Side-chain edits in a minibinder against riboflavin synthase

The target is bacterial riboflavin synthase, the enzyme that catalyses the final step in making vitamin B2.

Target sequence: MFTGIIESEGKLKKIEPVKGDYRMTIQVGKMSLEDVKIGDSIACNGVCLTAIALESDAYVADVSAETLKVTTLGNLQLGAPVNLEKALRLQDRLGGHLVSGHVDGVGEVVAIEQDARSWRYQIRAPKALSRYIAAKGSICINGISLTVNHVDWELFDVNIVPHTRQETTIRTFEVGTQVNLEVDLLARYIERMLTQESDESEKETLTREKLAEHGFG

Starting binder, 88 residues: NIFIEKINNLLERIRKPGLSDKEIFLIIMEMLELQKAFLKEMKRVRKSGSKKEKKEMKKLRKEFVKKIKEFLNIKFEKKRENKERRNQ

Structure prediction before any mutation:
Amino acid sequence: MFTGIIESEGKLKKIEPVKGDYRMTIQVGKMSLEDVKIGDSIACNGVCLTAIALESDAYVADVSAETLKVTTLGNLQLGAPVNLEKALRLQDRLGGHLVSGHVDGVGEVVAIEQDARSWRYQIRAPKALSRYIAAKGSICINGISLTVNHVDWELFDVNIVPHTRQETTIRTFEVGTQVNLEVDLLARYIERMLTQESDESEKETLTREKLAEHGFG
Amino acid sequence: NIFIEKINNLLERIRKPGLSDKEIFLIIMEMLELQKAFLKEMKRVRKSGSKKEKKEMKKLRKEFVKKIKEFLNIKFEKKRENKERRNQ
């Protein structure tokens, strides 16, 4: 579990194939690794990765080809900046919101506008996620906990104060930048409750339609 | 019903004025565990529940989801209020 409060900006140092998986080495920047053990989770741009090895200034994690395909991790260039957060501990300060580290989908930056000293970012979410993105709600963008200001169908915007822009990779975003999205966990569990009912209904309807199509009634 | 009792307790707690960020997080963690338990019970009733249990679960699910949505709205307002206090 995470909070979406970025501890440091790191860099992708190395990525290499390893027998069906990929191995990423991530430099951690100012984040301390003194309290990190092999097996601990560290979120990279909102993606929960398990440390399998530690270097003095980096951690190593195995990443499946599927994870690279369904997140923005597969698009990273060597040296690219990444947002890092260690998994929650009992003694941690509790800011932001509850973040699982399991990306729900990939969004796209469609507009960036300066508004006085702050910046407004407009993001297009995948259509399937739009029902969970509400004004005044929480969303996690590349591991950053943010408040949704306005929503128009699959489009939403967030306001980024100068500190957040300075201390995270959001300052590097351009129009067209792809971002990892995680919706609020409480909203996601509501979908599971509704999807179980909806899936059963859709499955039953499709079966009737197939039987009718082939002359069974 | 125990799920409705528990979620009503969480709603009452999250409505209290002056909650710290830590208190809000703890209440949210309890709500998350309650949702997980409810999903597990939904699966049990679907797999092995009687016709009566399935009908009762359908009604219970609608009420439970309504209360979760109410909780989400309150949670968002509480975190916004705390952010404003910190900025003052």

The site on the target includes a helix bearing Leu186, Tyr189, Ile190 and Met193, with Asp184 just before it, a loop from Leu94 to Leu98, and strand residues around Lys136. The binder meets it with its second and third helices. All structures here are modeled complexes, and every outcome is a prediction drawn from them, with nothing measured. Each round edits the parent sequence, meaning the best binder so far.

Round 1 makes Asp21Glu in the second helix, where the aspartate only grazes target Leu94. Predicted affinity is essentially unchanged, and the edit is not kept. The longer glutamate rests against Leu94, but that contact seems to add little.

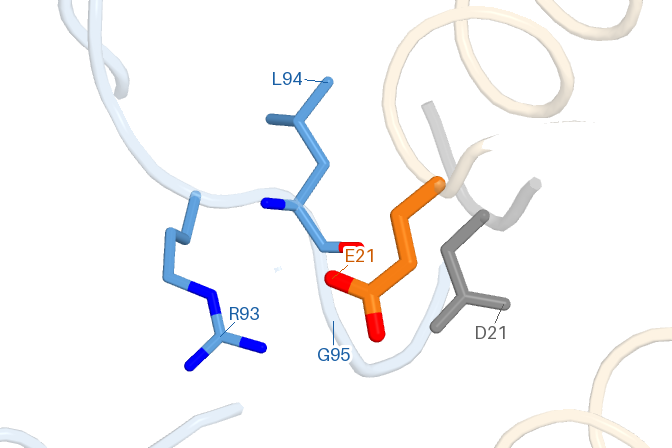
Asp21Glu, with the old side chain in gray, the new one in orange, and target Arg93, Leu94 and Gly95 in blue. The close-ups each come from a single predicted structure, whose polar contacts are dashed; only those that persist from model to model count as bonds in the text.

Round 2 tries Leu39Phe, further along that helix, where leucine lies against target Tyr189, Arg192 and Met193. The variant is predicted to bind more weakly. It has no reliable modeled placement, so crowding by the larger ring is only a possible explanation.

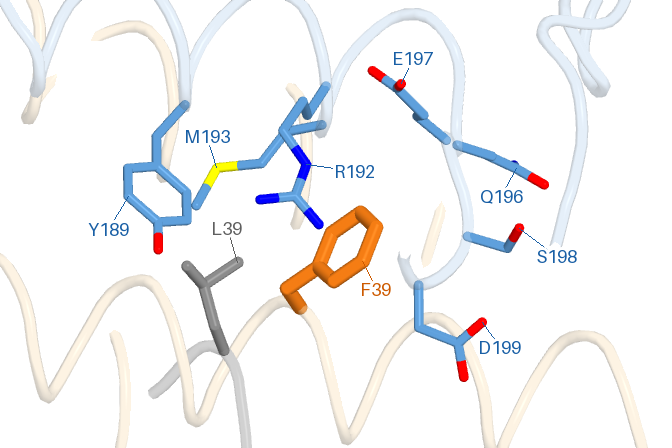
Leu39Phe beside target Tyr189, Arg192 and Met193.

Round 3 combines Gln35Met/Phe76Tyr/Lys79Leu. Binder Gln35 hydrogen-bonds to the backbone of target Leu186. In the third helix, Phe76 touches target Lys136 and Gly137, and Lys79 hydrogen-bonds to the backbone of target Gly96. Predicted affinity holds level, and the parent sequence stays. Methionine preserves the packing at position 35, but both hydrogen bonds disappear and the tyrosine finds no stable partner. The contacts do not explain why these losses cost so little.

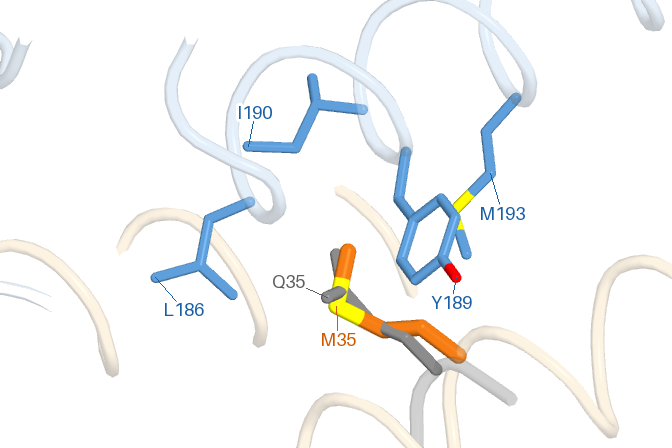
Gln35Met beside target Leu186, Tyr189, Ile190 and Met193.

Round 4 makes Leu39Arg, again replacing the leucine that meets target Tyr189, Arg192 and Met193. Predicted affinity decreases. The new contacts are too uncertain to read, though a positive charge plausibly suits neither the nonpolar surface nor nearby Arg192.

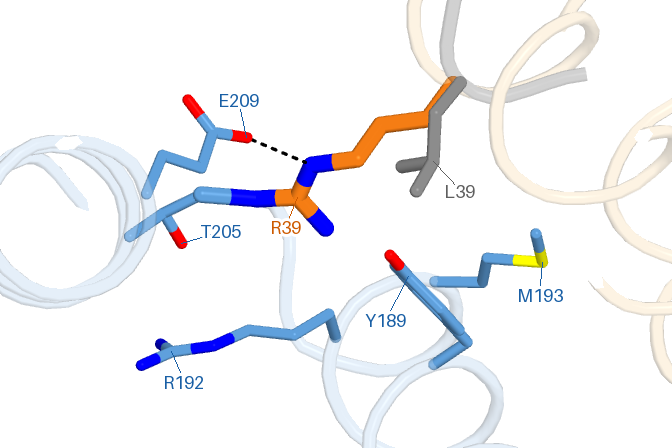
Leu39Arg with target Tyr189, Arg192 and Met193.

Round 5 edits the third helix with Arg61Lys/Phe71Tyr/Leu72Lys. The arginine touches target Met193 and forms a salt bridge with Glu197, while the other two residues cover target Leu186. The result is a poorer predicted binder, whose position on the target is uncertain. Putting a charged lysine against Leu186 may be costly, but the three effects cannot be separated.

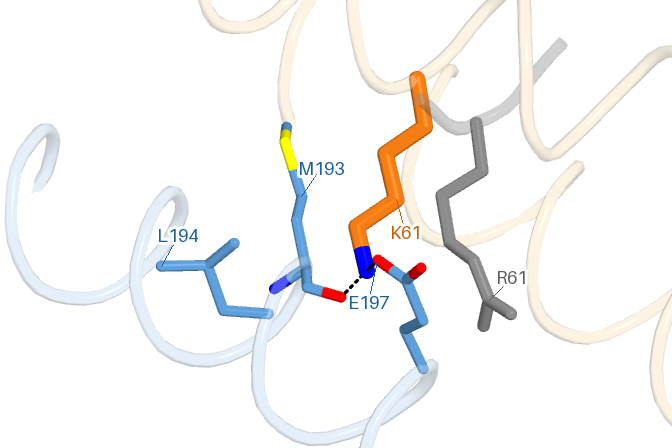
Arg61Lys near target Met193, Leu194 and Glu197.

Round 6 makes Ile28Ser in the second helix, where isoleucine contacts target Leu98. Predicted affinity increases greatly, and this becomes the parent sequence. Serine still touches Leu98. Binder Lys22 and Arg61 gain hydrogen bonds to the backbones of target Leu90 and Met193, respectively, and binder Phe25 reaches target Thr3, although some packing on target Tyr189 is lost. The smaller side chain may let the whole binder settle differently.

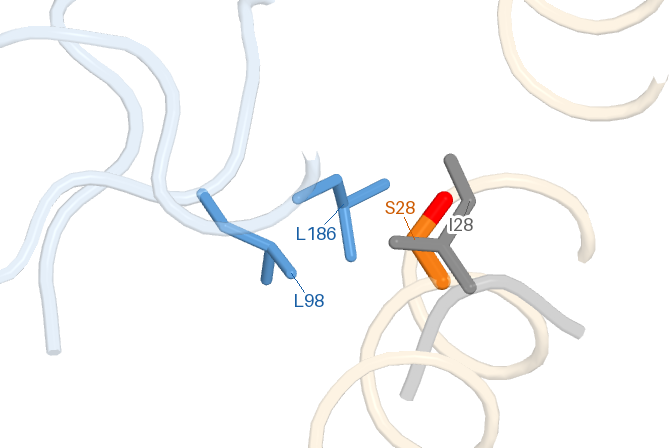
Ile28Ser with target Leu98 and Leu186.

Round 7 tries Leu72Val, at a leucine resting on target Leu186. The modelled interface deteriorates, so the edit is dropped. Valine retains that contact, and some packing on target Tyr189 returns, but binder Lys22 loses its new hydrogen bond and binder Leu39 leaves target Met193. Valine is shorter and less suited to helices, which may disturb the fit.

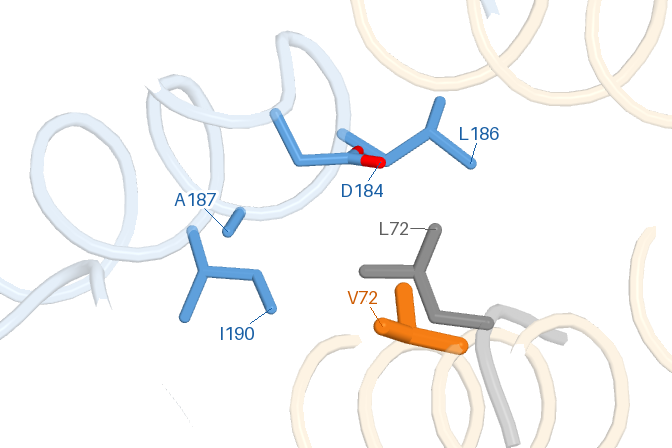
Leu72Val beside target Asp184, Leu186, Ala187 and Ile190.

Round 8 makes Lys43Arg, at a second-helix position with no lasting target contact. Predicted binding is about the same, and lysine stays. Arginine also finds no steady partner, which probably explains the indifference.

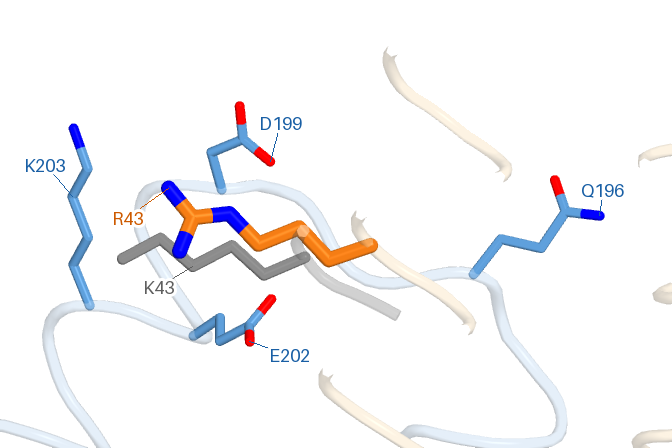
Lys43Arg near target Gln196, Asp199, Glu202 and Lys203.

Round 9 introduces Ile68Ser in the third helix, where isoleucine touches target Ile190 and Met193. The variant is predicted to bind more tightly and becomes the parent sequence. Serine keeps only the Ile190 contact. Binder Leu32 gains target Leu186 and, along with binder Gln35, regains Tyr189, while the hydrogen bond to target Leu90 goes. Less bulk may ease the fit, but similar shifts accompany the decline in round 7, so they cannot fully explain the gain.

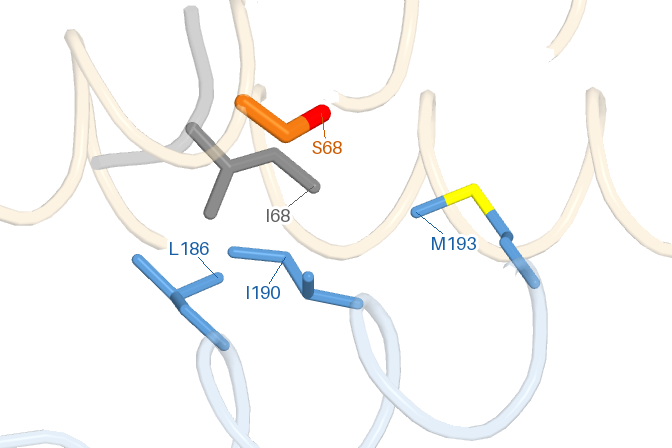
Ile68Ser with target Leu186, Ile190 and Met193.

Round 10 reverses a charge with Lys83Glu, late in the third helix, where lysine just brushes target Thr147. Predicted affinity hardly moves, and the edit is set aside. Glutamate makes the same glancing contact, suggesting that charge matters little here.

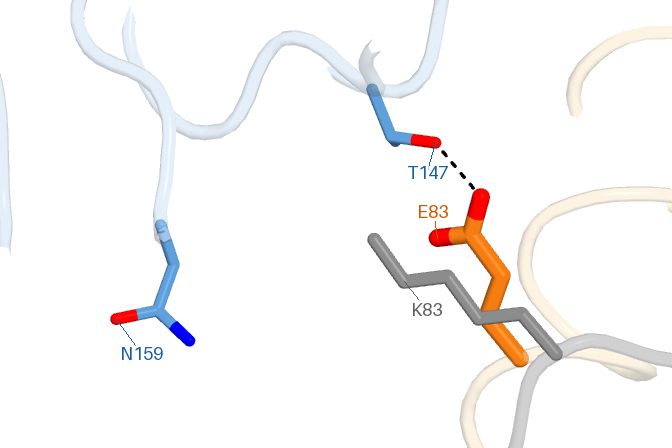
Lys83Glu near target Thr147 and Asn159.

Round 11 combines Leu32His/Phe76Tyr/Arg80Leu. The leucine sits among target Leu98, Leu185, Leu186 and Tyr189. The phenylalanine meets target Lys136, Gly137, Ser138 and Asp184, and the arginine skims Lys136. This is a better predicted binder, and all three edits enter the parent sequence. Histidine keeps the old contacts except Leu186, tyrosine hydrogen-bonds to Asp184, and the new leucine lies against Lys136. Pairing a hydroxyl with a carboxylate is a plausible benefit, but no edit is tested alone.

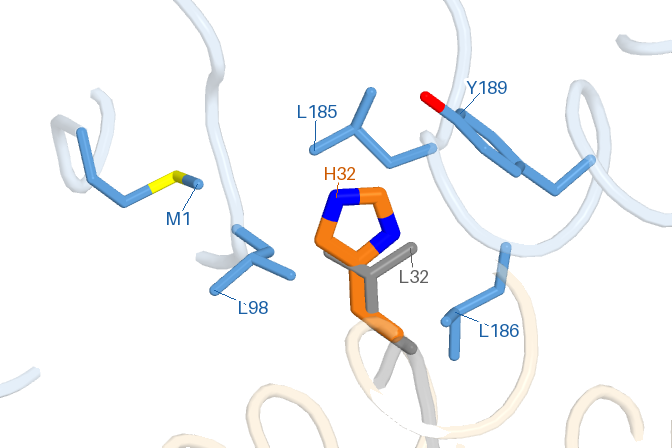
Leu32His among target Met1, Leu98, Leu185, Leu186 and Tyr189.

Round 12 makes Phe25Val/Gln35Met/Lys43Glu. Binder Phe25 nestles among target Thr3, Leu88, Leu94, His97 and Leu98, the glutamine bonds to the target Leu186 backbone, and the lysine grazes target Gln196. Predicted affinity decreases. Valine scarcely reaches the loop, methionine lacks the hydrogen bond, and glutamate remains marginal. Since Gln35Met also appears in the neutral round 3, losing the aromatic ring is the likelier cause, though unproven.

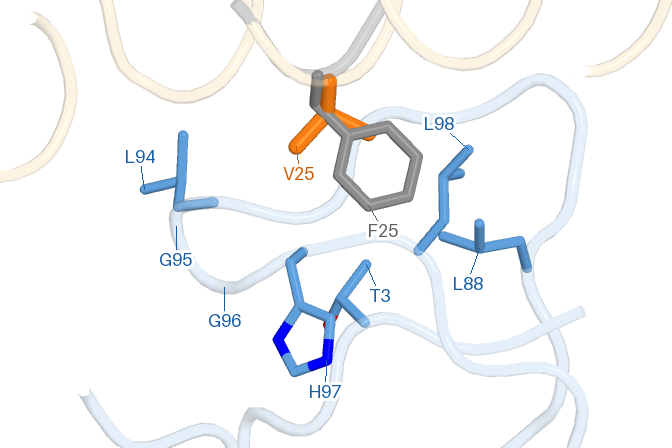
Phe25Val beside target Thr3, Leu88 and the loop from Leu94 to Leu98.

Round 13 applies Lys83Glu to the current parent sequence, whose lysine still only brushes target Thr147. There is no clear change in predicted affinity, so lysine remains. Glutamate now hydrogen-bonds to Thr147, but a bond at the rim may merely replace one to water.

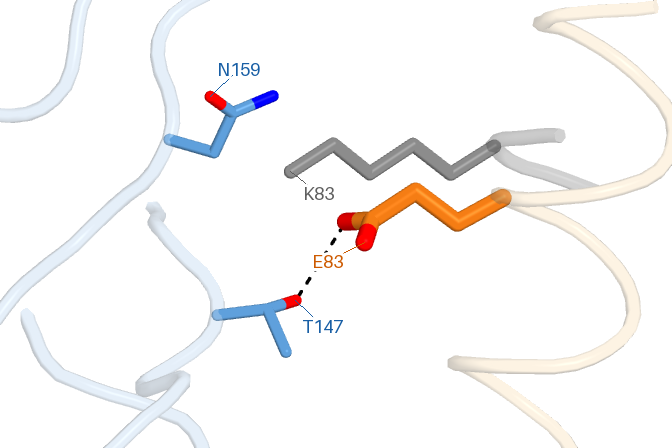
Lys83Glu with target Thr147 and Asn159.

Round 14 tries Asp21Tyr/Leu26Asp/Met42Gly in the second helix. The aspartate skims target Leu94 and Gly95, the leucine contacts Leu94, and the methionine covers target Met193. The design is predicted to bind more weakly. Tyrosine lies on the loop and the new aspartate forms a salt bridge with target Arg93, but binder Lys22 and Phe25 lose their packing on Leu94, and glycine gives up Met193. Lost nonpolar contact and glycine's tendency to loosen helices may outweigh the gains.

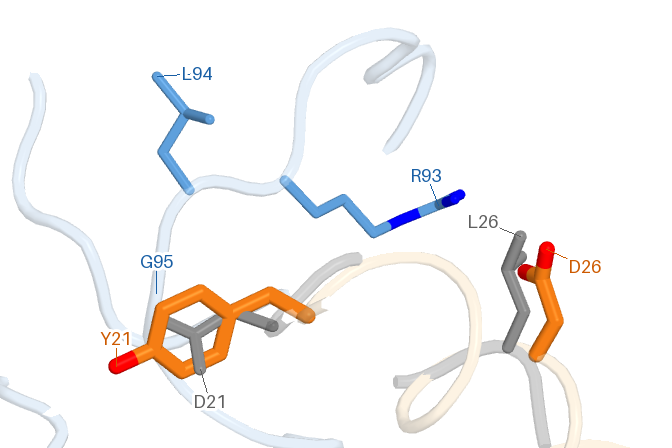
Asp21Tyr and Leu26Asp beside target Arg93, Leu94 and Gly95.

Round 15 makes Phe38Ala/Phe71Met/Leu80Phe, replacing residues that touch target Met193, Leu186 and Lys136, respectively. The variant is a comparable predicted binder and is not carried forward. Alanine and methionine make no stable contact, while the new phenylalanine keeps Lys136. The two original rings may be dispensable because other binder residues cover the same target side chains.

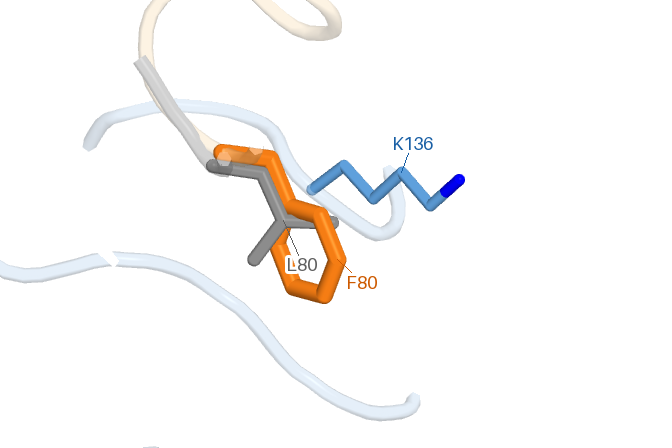
Leu80Phe next to target Lys136.

Round 16 combines Phe25Ile/Gln35Tyr/Lys36Tyr. The phenylalanine sits against the target loop, the glutamine bonds to the target Leu186 backbone, and the lysine lies along target Tyr189. The modelled interface deteriorates sharply. Isoleucine misses target Leu88, Leu94 and Leu98, the backbone bond vanishes, and binder Tyr36 hardly reaches Tyr189. Binder His32 and Leu39 also lose contacts, so bulky tyrosines and a missing ring may together unseat the helix.

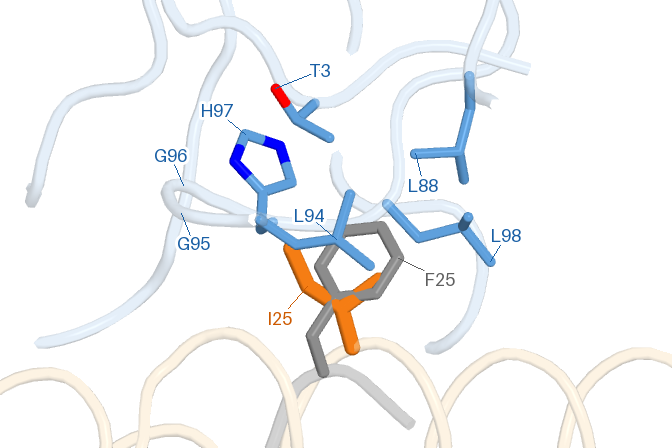
Phe25Ile with target Thr3, Leu88 and the loop from Leu94 to Leu98.

Round 17 makes Leu80Ala, shortening the side chain that rests on target Lys136. Predicted affinity stays about level, and leucine is retained. Alanine has no steady contact, which suggests that this leucine's packing contributes little to the gain in round 11.

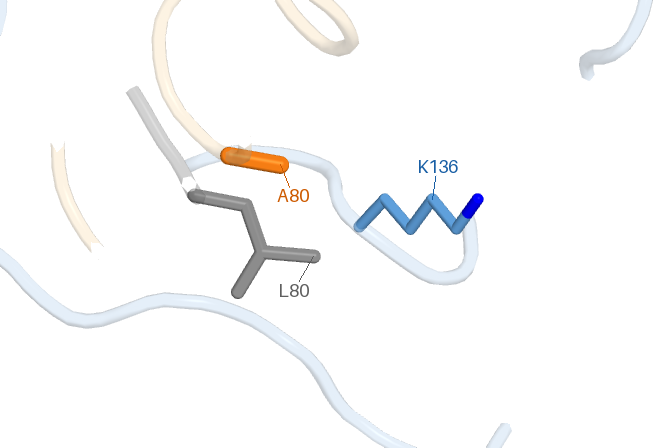
Leu80Ala next to target Lys136.

The best design overall carries Ile28Ser/Leu32His/Ile68Ser/Phe76Tyr/Arg80Leu. Its interface is modeled with confidence, and it is predicted to bind far more tightly than the starting binder.

Final sequence: NIFIEKINNLLERIRKPGLSDKEIFLISMEMHELQKAFLKEMKRVRKSGSKKEKKEMKKLRKEFVKKSKEFLNIKYEKKLENKERRNQ

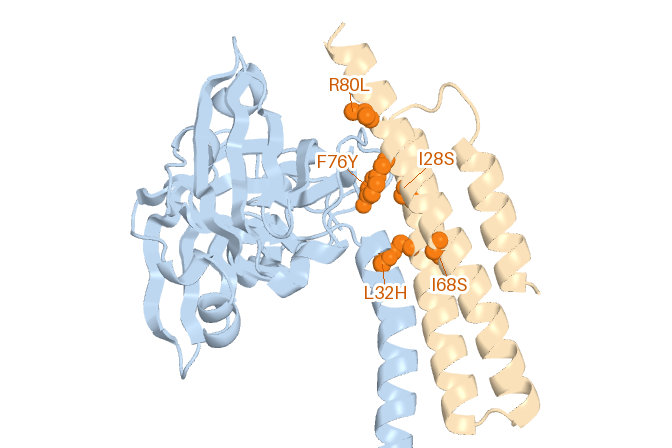
The whole final complex, with the target in pale blue, the binder in pale orange, and side chains that differ from the start as orange spheres.

For this target, the predictions favor a largely nonpolar binder face spanning the Leu94 loop and the Leu186 helix. On the binder, they favor leucine at positions 39 and 72, and small serine over isoleucine at 68 and especially 28. Evidence from combined edits, which is less direct, supports phenylalanine at 25 against the loop, and histidine at 32 together with a tyrosine at 76 that can hydrogen-bond to target Asp184. Binder Leu26, Gln35 and Met42 are reasonable to keep, while positions 43, 80 and 83 tolerate the single edits tried.

The predictions disfavor phenylalanine or arginine at binder position 39 and valine at 72. They also disfavor combinations that remove the ring at 25, put a charge at 72, or trade nonpolar packing at 26 and 42 for aspartate and glycine.